The binder covers a patch of strands and adjoining loops on a DUF1573 domain-containing protein from a Bacteroidota bacterium. Small residues leave stretches of backbone accessible here, among a glutamate and several hydrophobic side chains.

Target sequence: MKSRLFALALFLLSLCEINAQAKFVVKDSKKNFGFVKKGEVVKIEYEITNEGNEPLVITGAEISCSCTKVEYSPQPISPGKTIKFYILFDTKTVYDRQDRTLEVLSNDPKGPKTLRYKGIILDKN

Starting antibody Fv: VH: QVQLQQSAAELARPGASVKMSCKASGYNFTNFRMHWIKQRPGQGLEWIGYILPGNGDTEYNQKFRDKTTLTADKSSSTAYMQLSSLTSEDSAVYYCARRYIHLLALGYWGQGTLVTVSA VL: QAVVTQESALTTSPGETVTLTCRSSTGAIDEMNYANWVQEKPDHLFTGLIGGFFKRAPGVPARFSGSLIGDKAALTITGAQTEDEAIYFCALRYDPYWVFGGGTKLTVL

The predicted pose of the binder on its target:
Amino acid sequence: MKSRLFALALFLLSLCEINAQAKFVVKDSKKNFGFVKKGEVVKIEYEITNEGNEPLVITGAEISCSCTKVEYSPQPISPGKTIKFYILFDTKTVYDRQDRTLEVLSNDPKGPKTLRYKGIILDKN
Amino acid sequence: QVQLQQSAAELARPGASVKMSCKASGYNFTNFRMHWIKQRPGQGLEWIGYILPGNGDTEYNQKFRDKTTLTADKSSSTAYMQLSSLTSEDSAVYYCARRYIHLLALGYWGQGTLVTVSA
Amino acid sequence: QAVVTQESALTTSPGETVTLTCRSSTGAIDEMNYANWVQEKPDHLFTGLIGGFFKRAPGVPARFSGSLIGDKAALTITGAQTEDEAIYFCALRYDPYWVFGGGTKLTVL
């Protein structure tokens, strides 16, 4: 009886093993911004949740052109909390079908996360 | 461990072209931009551009757009930079570099390739 | 294109605190410039010290810290050591570009 209780306690302790890590989760990683007129700045909203047990810190983004900027709070994201992350896409120098990605860097040990945004730029004329 | 091994020094004449290499190991070559940086003797650093080997996307500093061509060979995990129409201003050490995984910082540098342009 | 300016040389002594600065021709530096500090030692040995949001790179001693001071980015070495003698480059991100400064030669006597 005592040995079974000790073994159960050790087993339950092993089930409580926690990987101390932040976890970057985005509900909808691909956004369609639809049709926009050339020259507009499109603001695309993402919801980022920290599903880990350590504070999630966004440390930057890999952006491929000057047409794209990001806007987000630099503050750590508490476990279980959701924040808004914005892509600001300037359509002044782009045209037609757009399908773009960027990588968001953080302390999530699984590495960078990809955000995708797509849509169609209409001519002014 | 991430390693960037660059090709040997180049001696070239004005008007010629050179192509140097940066062989990557210790990571998935296709997933990271490879940056190229120029250092002239006694001068600072100049960012030349990058290539993303996975899809071939490139971006150039406008100063180098007509001077440089960045390519990559995924099968050999090797990035290349070609310099064309060489002048004495192209005499420099050229580095390849990659960022850290979790930090926007150029943390991994090759040992550099010296290019000397001499008449 | 932006011009990034640094002190050409600074001298300090072991145990002293020294601050290197980095200025942009385009105006005040902020967190979205992801100010970087890179160390060059002989022979062309480059090490990233400070990355975006002033985070120390892995394995970098705690005596190195990054910050904003007024309109400039700063690298502070608290308790400088003789092995800190090197050239220090500031780099700023203007997406997707990096712009480097001319470098500061730090002498530790």

The effects described here, structures and outcomes alike, are unverified predictions from a structural model. Binder residues carry H: for the heavy chain or L: for the light, while target residues have no prefix. Numbering runs sequentially along each chain and follows no antibody scheme.

At the start, the heavy chain engages Glu62, Leu105 and nearby backbone, while the light chain lies against Gly60, the Ile63–Ser66 loop, Tyr72 and Pro74.

## Polar residues beside Tyr72

What happens with L:p.Met32Gln and L:p.Phe53Asn? The modelled interface deteriorates sharply. L:Met32 in CDR-L1 and L:Phe53 in CDR-L2 both rest against Tyr72, and the phenylalanine also reaches Pro74. With amides in their place, the model finds no reliable pose. Losing hydrophobic cover over these rings may matter, though the two effects cannot be separated.

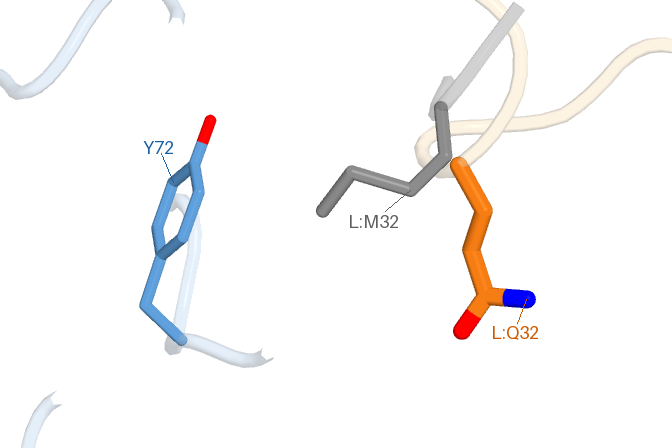
L:p.Met32Gln near Tyr72, overlaid on the earlier pose, with the old side chain gray, the new one orange and the target blue. In every panel, a dashed line is a polar contact in that particular model; the text goes by what most predictions agree on, which may be fewer bonds.

## Moving a positive charge

How does H:p.Arg99Tyr fare with L:p.Tyr34Lys? This is a much poorer predicted binder, with no dependable placement. H:Arg99 in CDR-H3 normally forms a salt bridge with Glu62 and touches Leu105. L:Tyr34 in CDR-L1 covers Gly60 and hydrogen bonds to Tyr72. Tyrosine cannot supply the salt bridge, and lysine probably makes a poor lid for glycine.

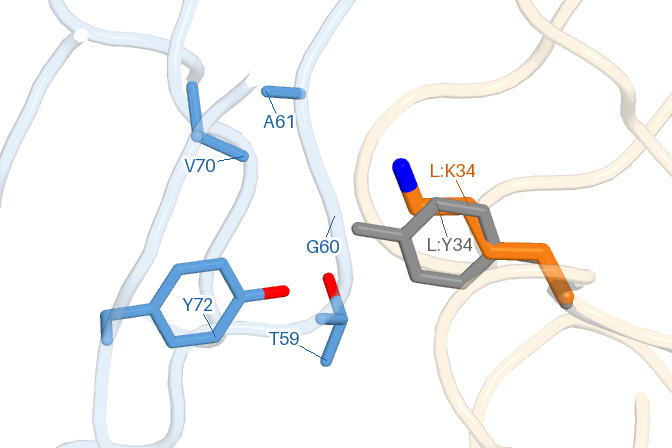
L:p.Tyr34Lys overlaid on the earlier pose, near Gly60, Ala61 and Tyr72.

## Two light-chain rings

Can L:p.Tyr34Ser and L:p.Phe53Leu stand in for the aromatics? The pair is computed to be strongly unfavorable, and the binding pose becomes uncertain. Serine keeps a hydroxyl but likely lacks the reach to Tyr72 and the breadth to cover Gly60. Leucine stays hydrophobic but offers Tyr72 and Pro74 no flat face.

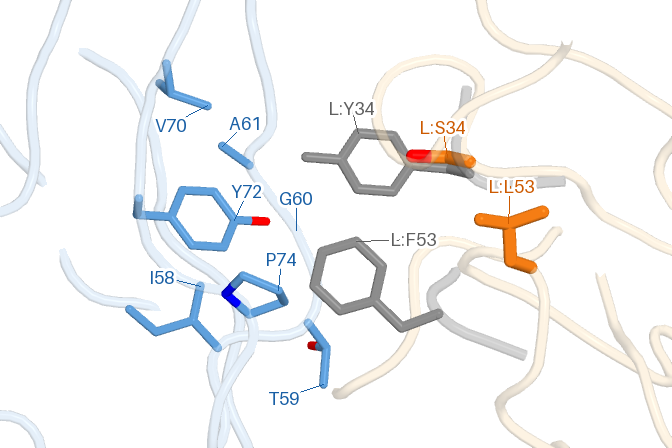
L:p.Phe53Leu and L:p.Tyr34Ser overlaid on the earlier pose, with Gly60, Tyr72 and Pro74.

## Lysine for arginine

What about H:p.Arg33Lys, H:p.Tyr50Leu and H:p.Arg99Lys? Predicted binding falls steeply, leaving no convincing complex. Both arginines pair with Glu62, and H:Arg33 in CDR-H1 also bonds to the Ile63 backbone. Lysine preserves the charge, but not arginine's flat array of hydrogen-bond donors. Leucine, meanwhile, cannot make the bond from H:Tyr50 in CDR-H2 to the Ser64 backbone.

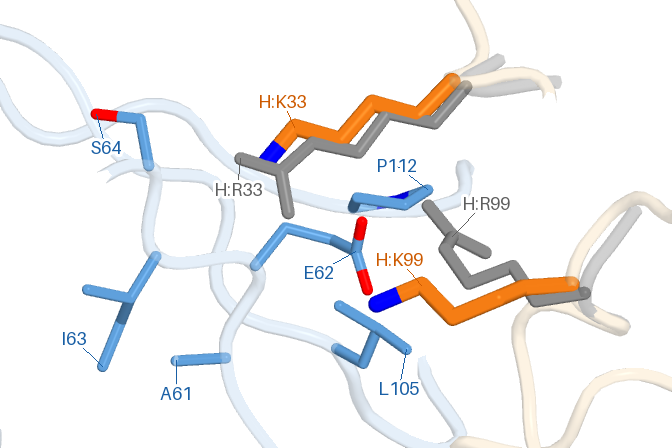
H:p.Arg99Lys and H:p.Arg33Lys overlaid on the earlier pose, around Glu62, Ile63 and Leu105.

## At the heavy-chain margin

What do H:p.Gly54Asp, H:p.Asn55Asp and H:p.Ile101Pro do together? They make a far poorer predicted binder with no settled pose. The two CDR-H2 positions have no consistent target contact, and H:Ile101 in CDR-H3 only grazes Leu105 and Pro112, so the contacts do not explain it.

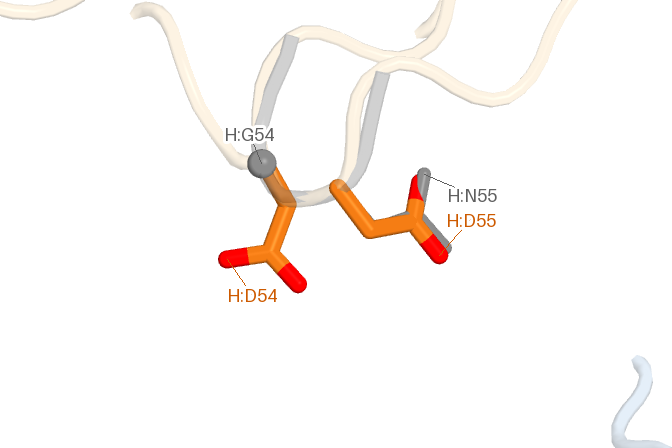
H:p.Gly54Asp and H:p.Asn55Asp overlaid on the earlier pose, with no target residue close enough to draw.

## Polarity in CDR-H3

How does the loop respond to H:p.Ile101Asn and H:p.Leu103Asp? The modelled interface deteriorates badly and cannot be placed with confidence. Both original residues brush Leu105, and H:Leu103 also skims Thr59. An amide and a carboxylate may be costly to strip of water beside that leucine.

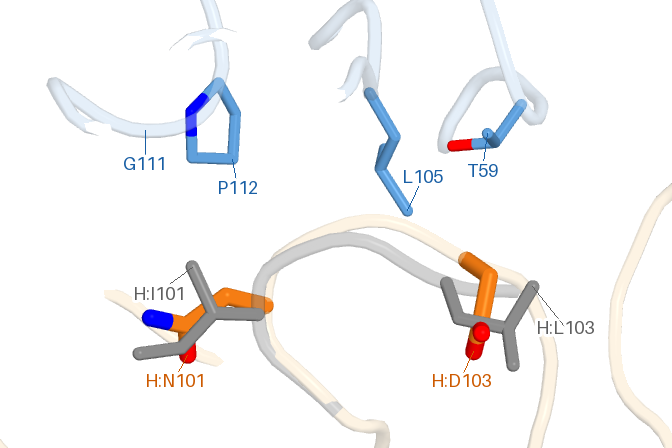
H:p.Ile101Asn and H:p.Leu103Asp overlaid on the earlier pose, near Thr59, Leu105 and Pro112.

## The leucine pair

What follows from H:p.Leu103Ile, H:p.Leu104Pro and L:p.Met32Lys? The combination is computed to be highly unfavorable, with no trustworthy pose. Proline replaces a leucine that lies against Leu105 and restricts the backbone, while isoleucine adds branching next door. Lysine brings charge to the Tyr72 contact. Any of these could contribute.

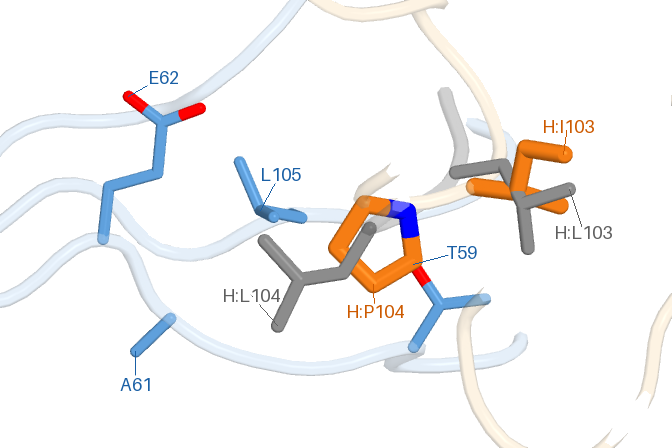
H:p.Leu104Pro and H:p.Leu103Ile beside Thr59, Glu62 and Leu105.

## Heavy-chain hydrogen-bond donors

Where do H:p.Tyr50Asn and H:p.Arg99Lys lead? They give a much poorer predicted binder that the model cannot dock reliably. Asparagine may be too short to reach the Ser64 backbone, and lysine may fit Glu62 and Leu105 less well. Keeping H:Arg33 is not enough to offset the pair. The running best remains the starting design.

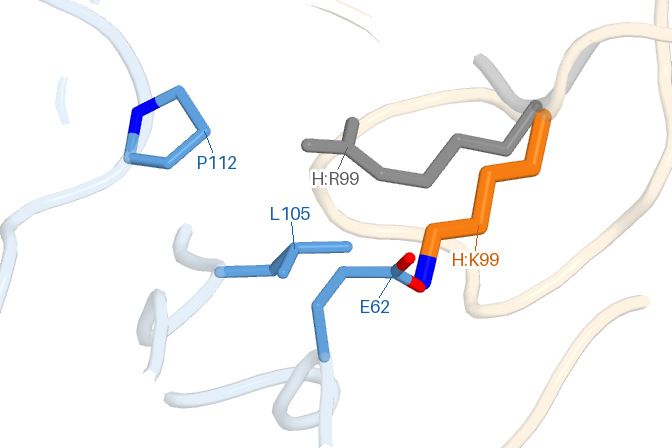
H:p.Arg99Lys overlaid on the earlier pose, with Glu62, Leu105 and Pro112.

## Across CDR-L1 and CDR-L3

What is the effect of L:p.Tyr34Trp, L:p.Arg93Tyr and L:p.Pro96Asp? The modelled interface deteriorates severely, and no clear pose emerges. Tryptophan may crowd Gly60. In CDR-L3, tyrosine removes a positive charge at the fringe of Glu62, while aspartate puts a negative one where proline lies along Ser64, Cys65 and Ser66.

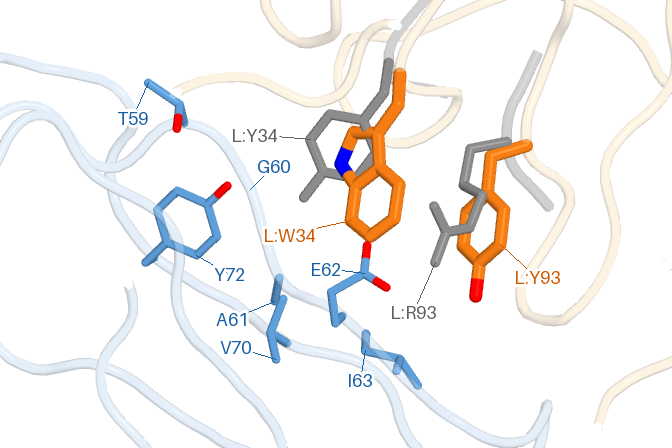
L:p.Tyr34Trp and L:p.Arg93Tyr overlaid on the earlier pose, near Gly60, Glu62 and Tyr72.

## Edges of CDR-H3 and CDR-L2

How do H:p.Ile101Pro and L:p.Lys55Leu fare? The modelled interface improves, and both mutations enter the running best. L:Lys55 only grazes Val57, whereas leucine settles against Thr59, plausibly suiting its methyl group. H:Pro101 gives up isoleucine's faint contacts, so any benefit from it would presumably come through loop shape. Elsewhere, L:Met32 gains Val70. Neither mutation can take sole credit.

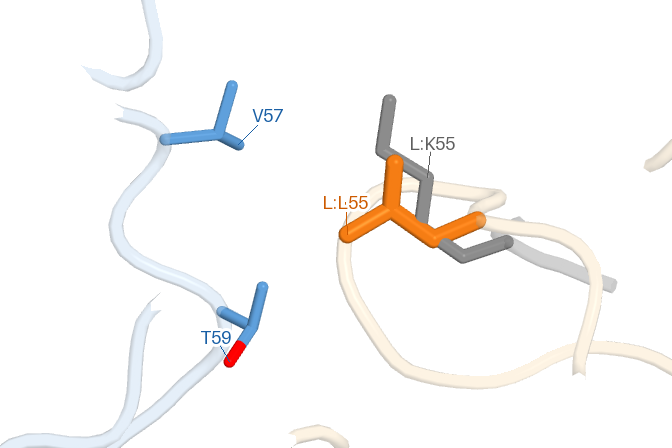
L:p.Lys55Leu beside Val57 and Thr59.

## Near Pro109 and Ile63

Building on that, what do H:p.His102Tyr and L:p.Asp95Thr bring? The result is a poorer predicted binder. Tyrosine keeps the bond from the CDR-H3 backbone to Thr59, but trades histidine's bond to the Ser106 backbone for one to the Pro109 backbone, and leans on Gly111 instead of Pro109. Threonine touches Ile63 as aspartate does, while L:Met32 loses Val70. The larger ring may shift the fit, or the lost charge may matter.

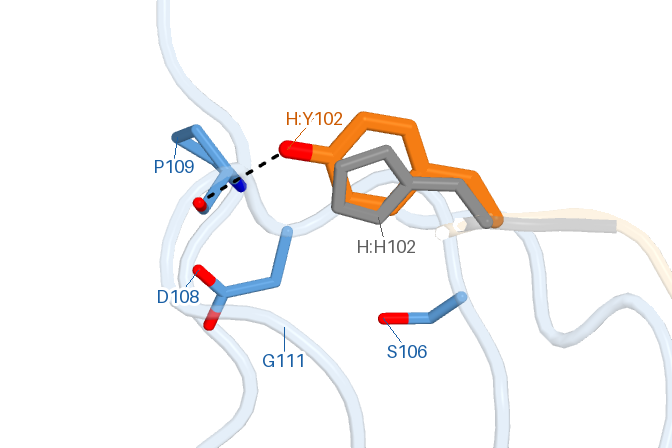
H:p.His102Tyr among Ser106, Asp108, Pro109 and Gly111.

## Changes in three loops

What about H:p.Gly54Asp, L:p.Met32Gln and L:p.Pro96Leu? The trio is computed to be favorable and is carried forward. L:Pro96 touches Ser64 and Ser66, whereas leucine lies against Ile63, Ser64 and Cys65, a plausibly better hydrophobic match. L:Gln32 gives up methionine's packing on Val70 and Tyr72, only skimming Lys69 and Val70. H:Asp54 makes no lasting contact.

The surroundings shift too. H:Arg99 packs less on Glu62 but gains a salt bridge to Glu103, H:Leu103 settles on Thr59, and H:His102 leaves Pro109. L:Tyr34 now bonds to the Ala61 backbone instead of Tyr72. Both L:Gln32 and H:Asp54 appear in earlier, unfavorable variants, a reminder that a group's result is no verdict on each member.

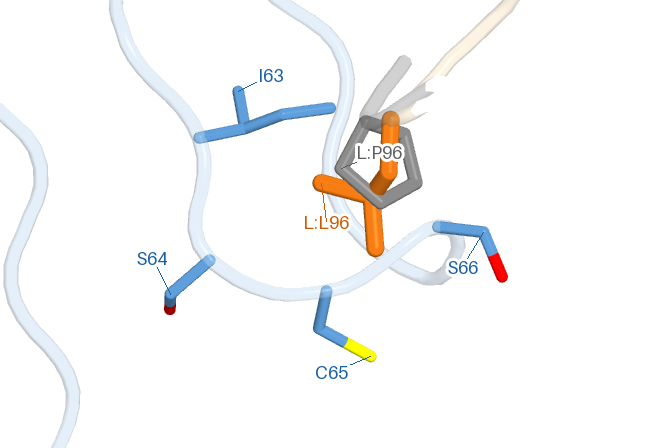
L:p.Pro96Leu against Ile63, Ser64, Cys65 and Ser66.

## Two approaches to Ser64

What happens when H:p.Asp57Glu accompanies the reversion L:p.Leu96Pro? The modelled interface deteriorates relative to the running best. The longer CDR-H2 glutamate reaches Ser64 with a new hydrogen bond, but proline gives up Ile63 and Cys65, touching Ser64 and Ser66. Some packing returns, including L:Phe53 on Pro74. However, the salt bridges from H:Arg33 to Glu62 and H:Arg99 to Glu103 vanish, as does the H:Leu103 contact with Thr59. These losses likely outweigh the gains.

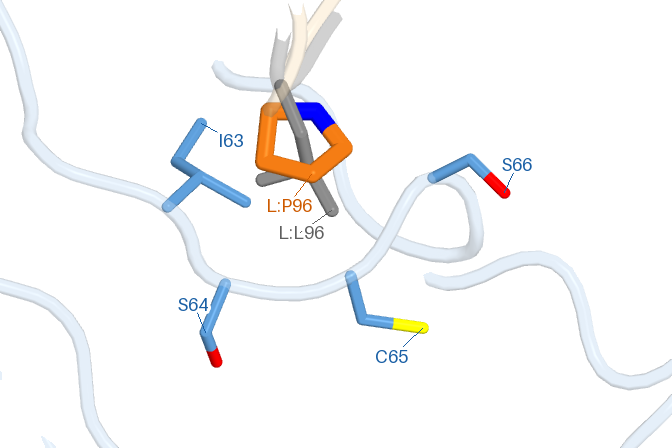
L:p.Leu96Pro beside the loop from Ile63 to Ser66.

## The second CDR of each chain

And H:p.Asp57Glu with L:p.Phe53Asn? This pair is computed to be unfavorable. Glutamate only brushes Ser64 here, and neither phenylalanine nor asparagine at L:53 holds a steady target contact. The contacts leave the decline unexplained.

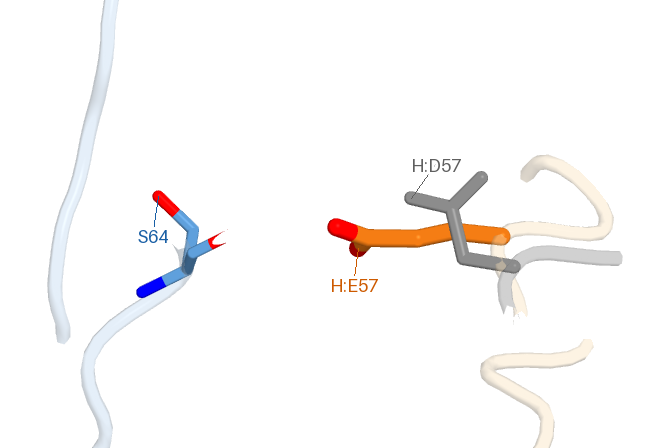
H:p.Asp57Glu near Ser64.

## A charge reversal

How does the design take H:p.Arg33Glu and H:p.Leu103Tyr? It becomes a far poorer predicted binder, without a credible pose. Glutamate replaces a salt-bridge partner of Glu62 with a like charge, so repulsion is a likely cause. Tyrosine may also be too bulky where leucine meets Thr59.

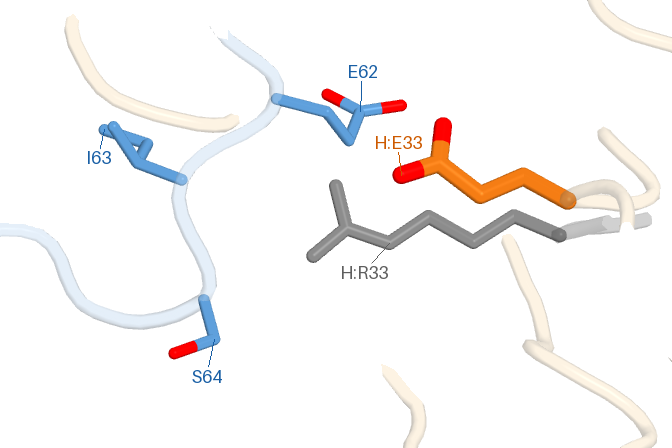
H:p.Arg33Glu overlaid on the earlier pose, with Glu62, Ile63 and Ser64.

## Light-chain positions 30 and 96

What comes of L:p.Asp30Thr with L:p.Leu96Pro? The modelled interface deteriorates greatly. Neither residue at L:30 in CDR-L1 engages the target, while proline exchanges Ile63 for Ser66. Packing returns on Glu62, Pro109 and Pro74, but the Glu103 salt bridge, the H:Leu103 contact with Thr59 and the bond to Ala61 disappear. Both proline reversions lose the first two, suggesting that L:Leu96 helps seat the whole Fv.

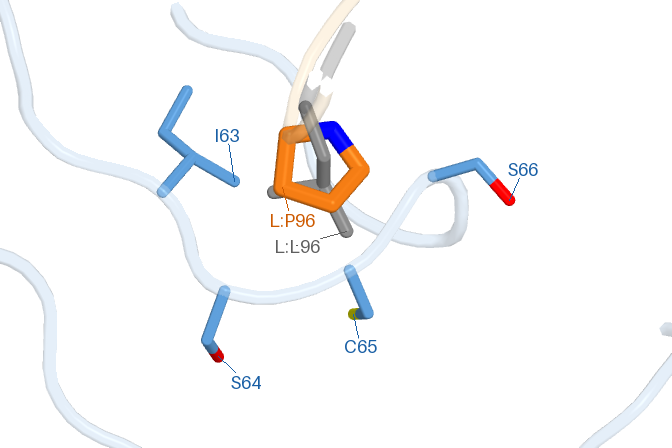
L:p.Leu96Pro alongside Ile63, Ser64, Cys65 and Ser66.

## What this target wants

The best design combines H:p.Gly54Asp, H:p.Ile101Pro, L:p.Met32Gln, L:p.Lys55Leu and L:p.Pro96Leu. It is a far better predicted binder than the start, though confidence in its interface is moderate.

Its sequence: VH: QVQLQQSAAELARPGASVKMSCKASGYNFTNFRMHWIKQRPGQGLEWIGYILPDNGDTEYNQKFRDKTTLTADKSSSTAYMQLSSLTSEDSAVYYCARRYPHLLALGYWGQGTLVTVSA VL: QAVVTQESALTTSPGETVTLTCRSSTGAIDEQNYANWVQEKPDHLFTGLIGGFFLRAPGVPARFSGSLIGDKAALTITGAQTEDEAIYFCALRYDLYWVFGGGTKLTVL

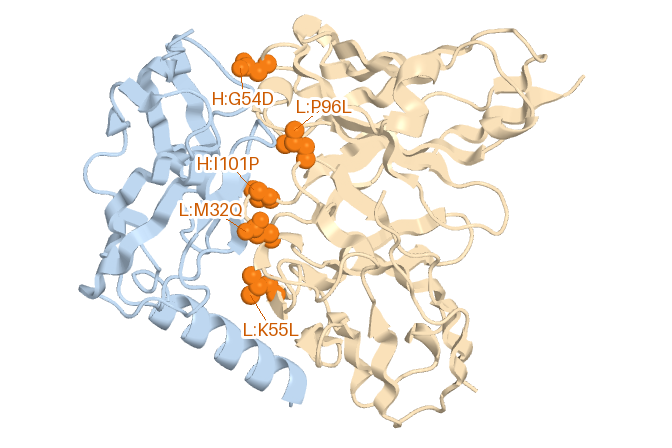
The final complex, with the target pale blue, the binder pale orange and side chains that differ from the start as orange spheres.

The predictions favor arginines around Glu62. H:Arg33, H:Arg99 and L:Arg93 all form salt bridges with it, and H:Arg99 also reaches Glu103. An acidic L:Asp95 complements Lys69.

Around these charges, they favor leucines: H:Leu103 and L:Leu55 on Thr59, H:Leu104 across Gly60, Glu62 and Leu105, and L:Leu96 along Ile63 to Cys65. L:Tyr34 supplies a ring over Gly60 and a bond to the Ala61 backbone, while the H:His102 backbone bonds to Thr59.

The predictions argue against replacing the arginines, even with lysine, changing L:Tyr34, putting charge or proline in the CDR-H3 leucine pair, or restoring proline at L:96. Every mutation was tried in company, so these are leads from combinations, with no single effect isolated.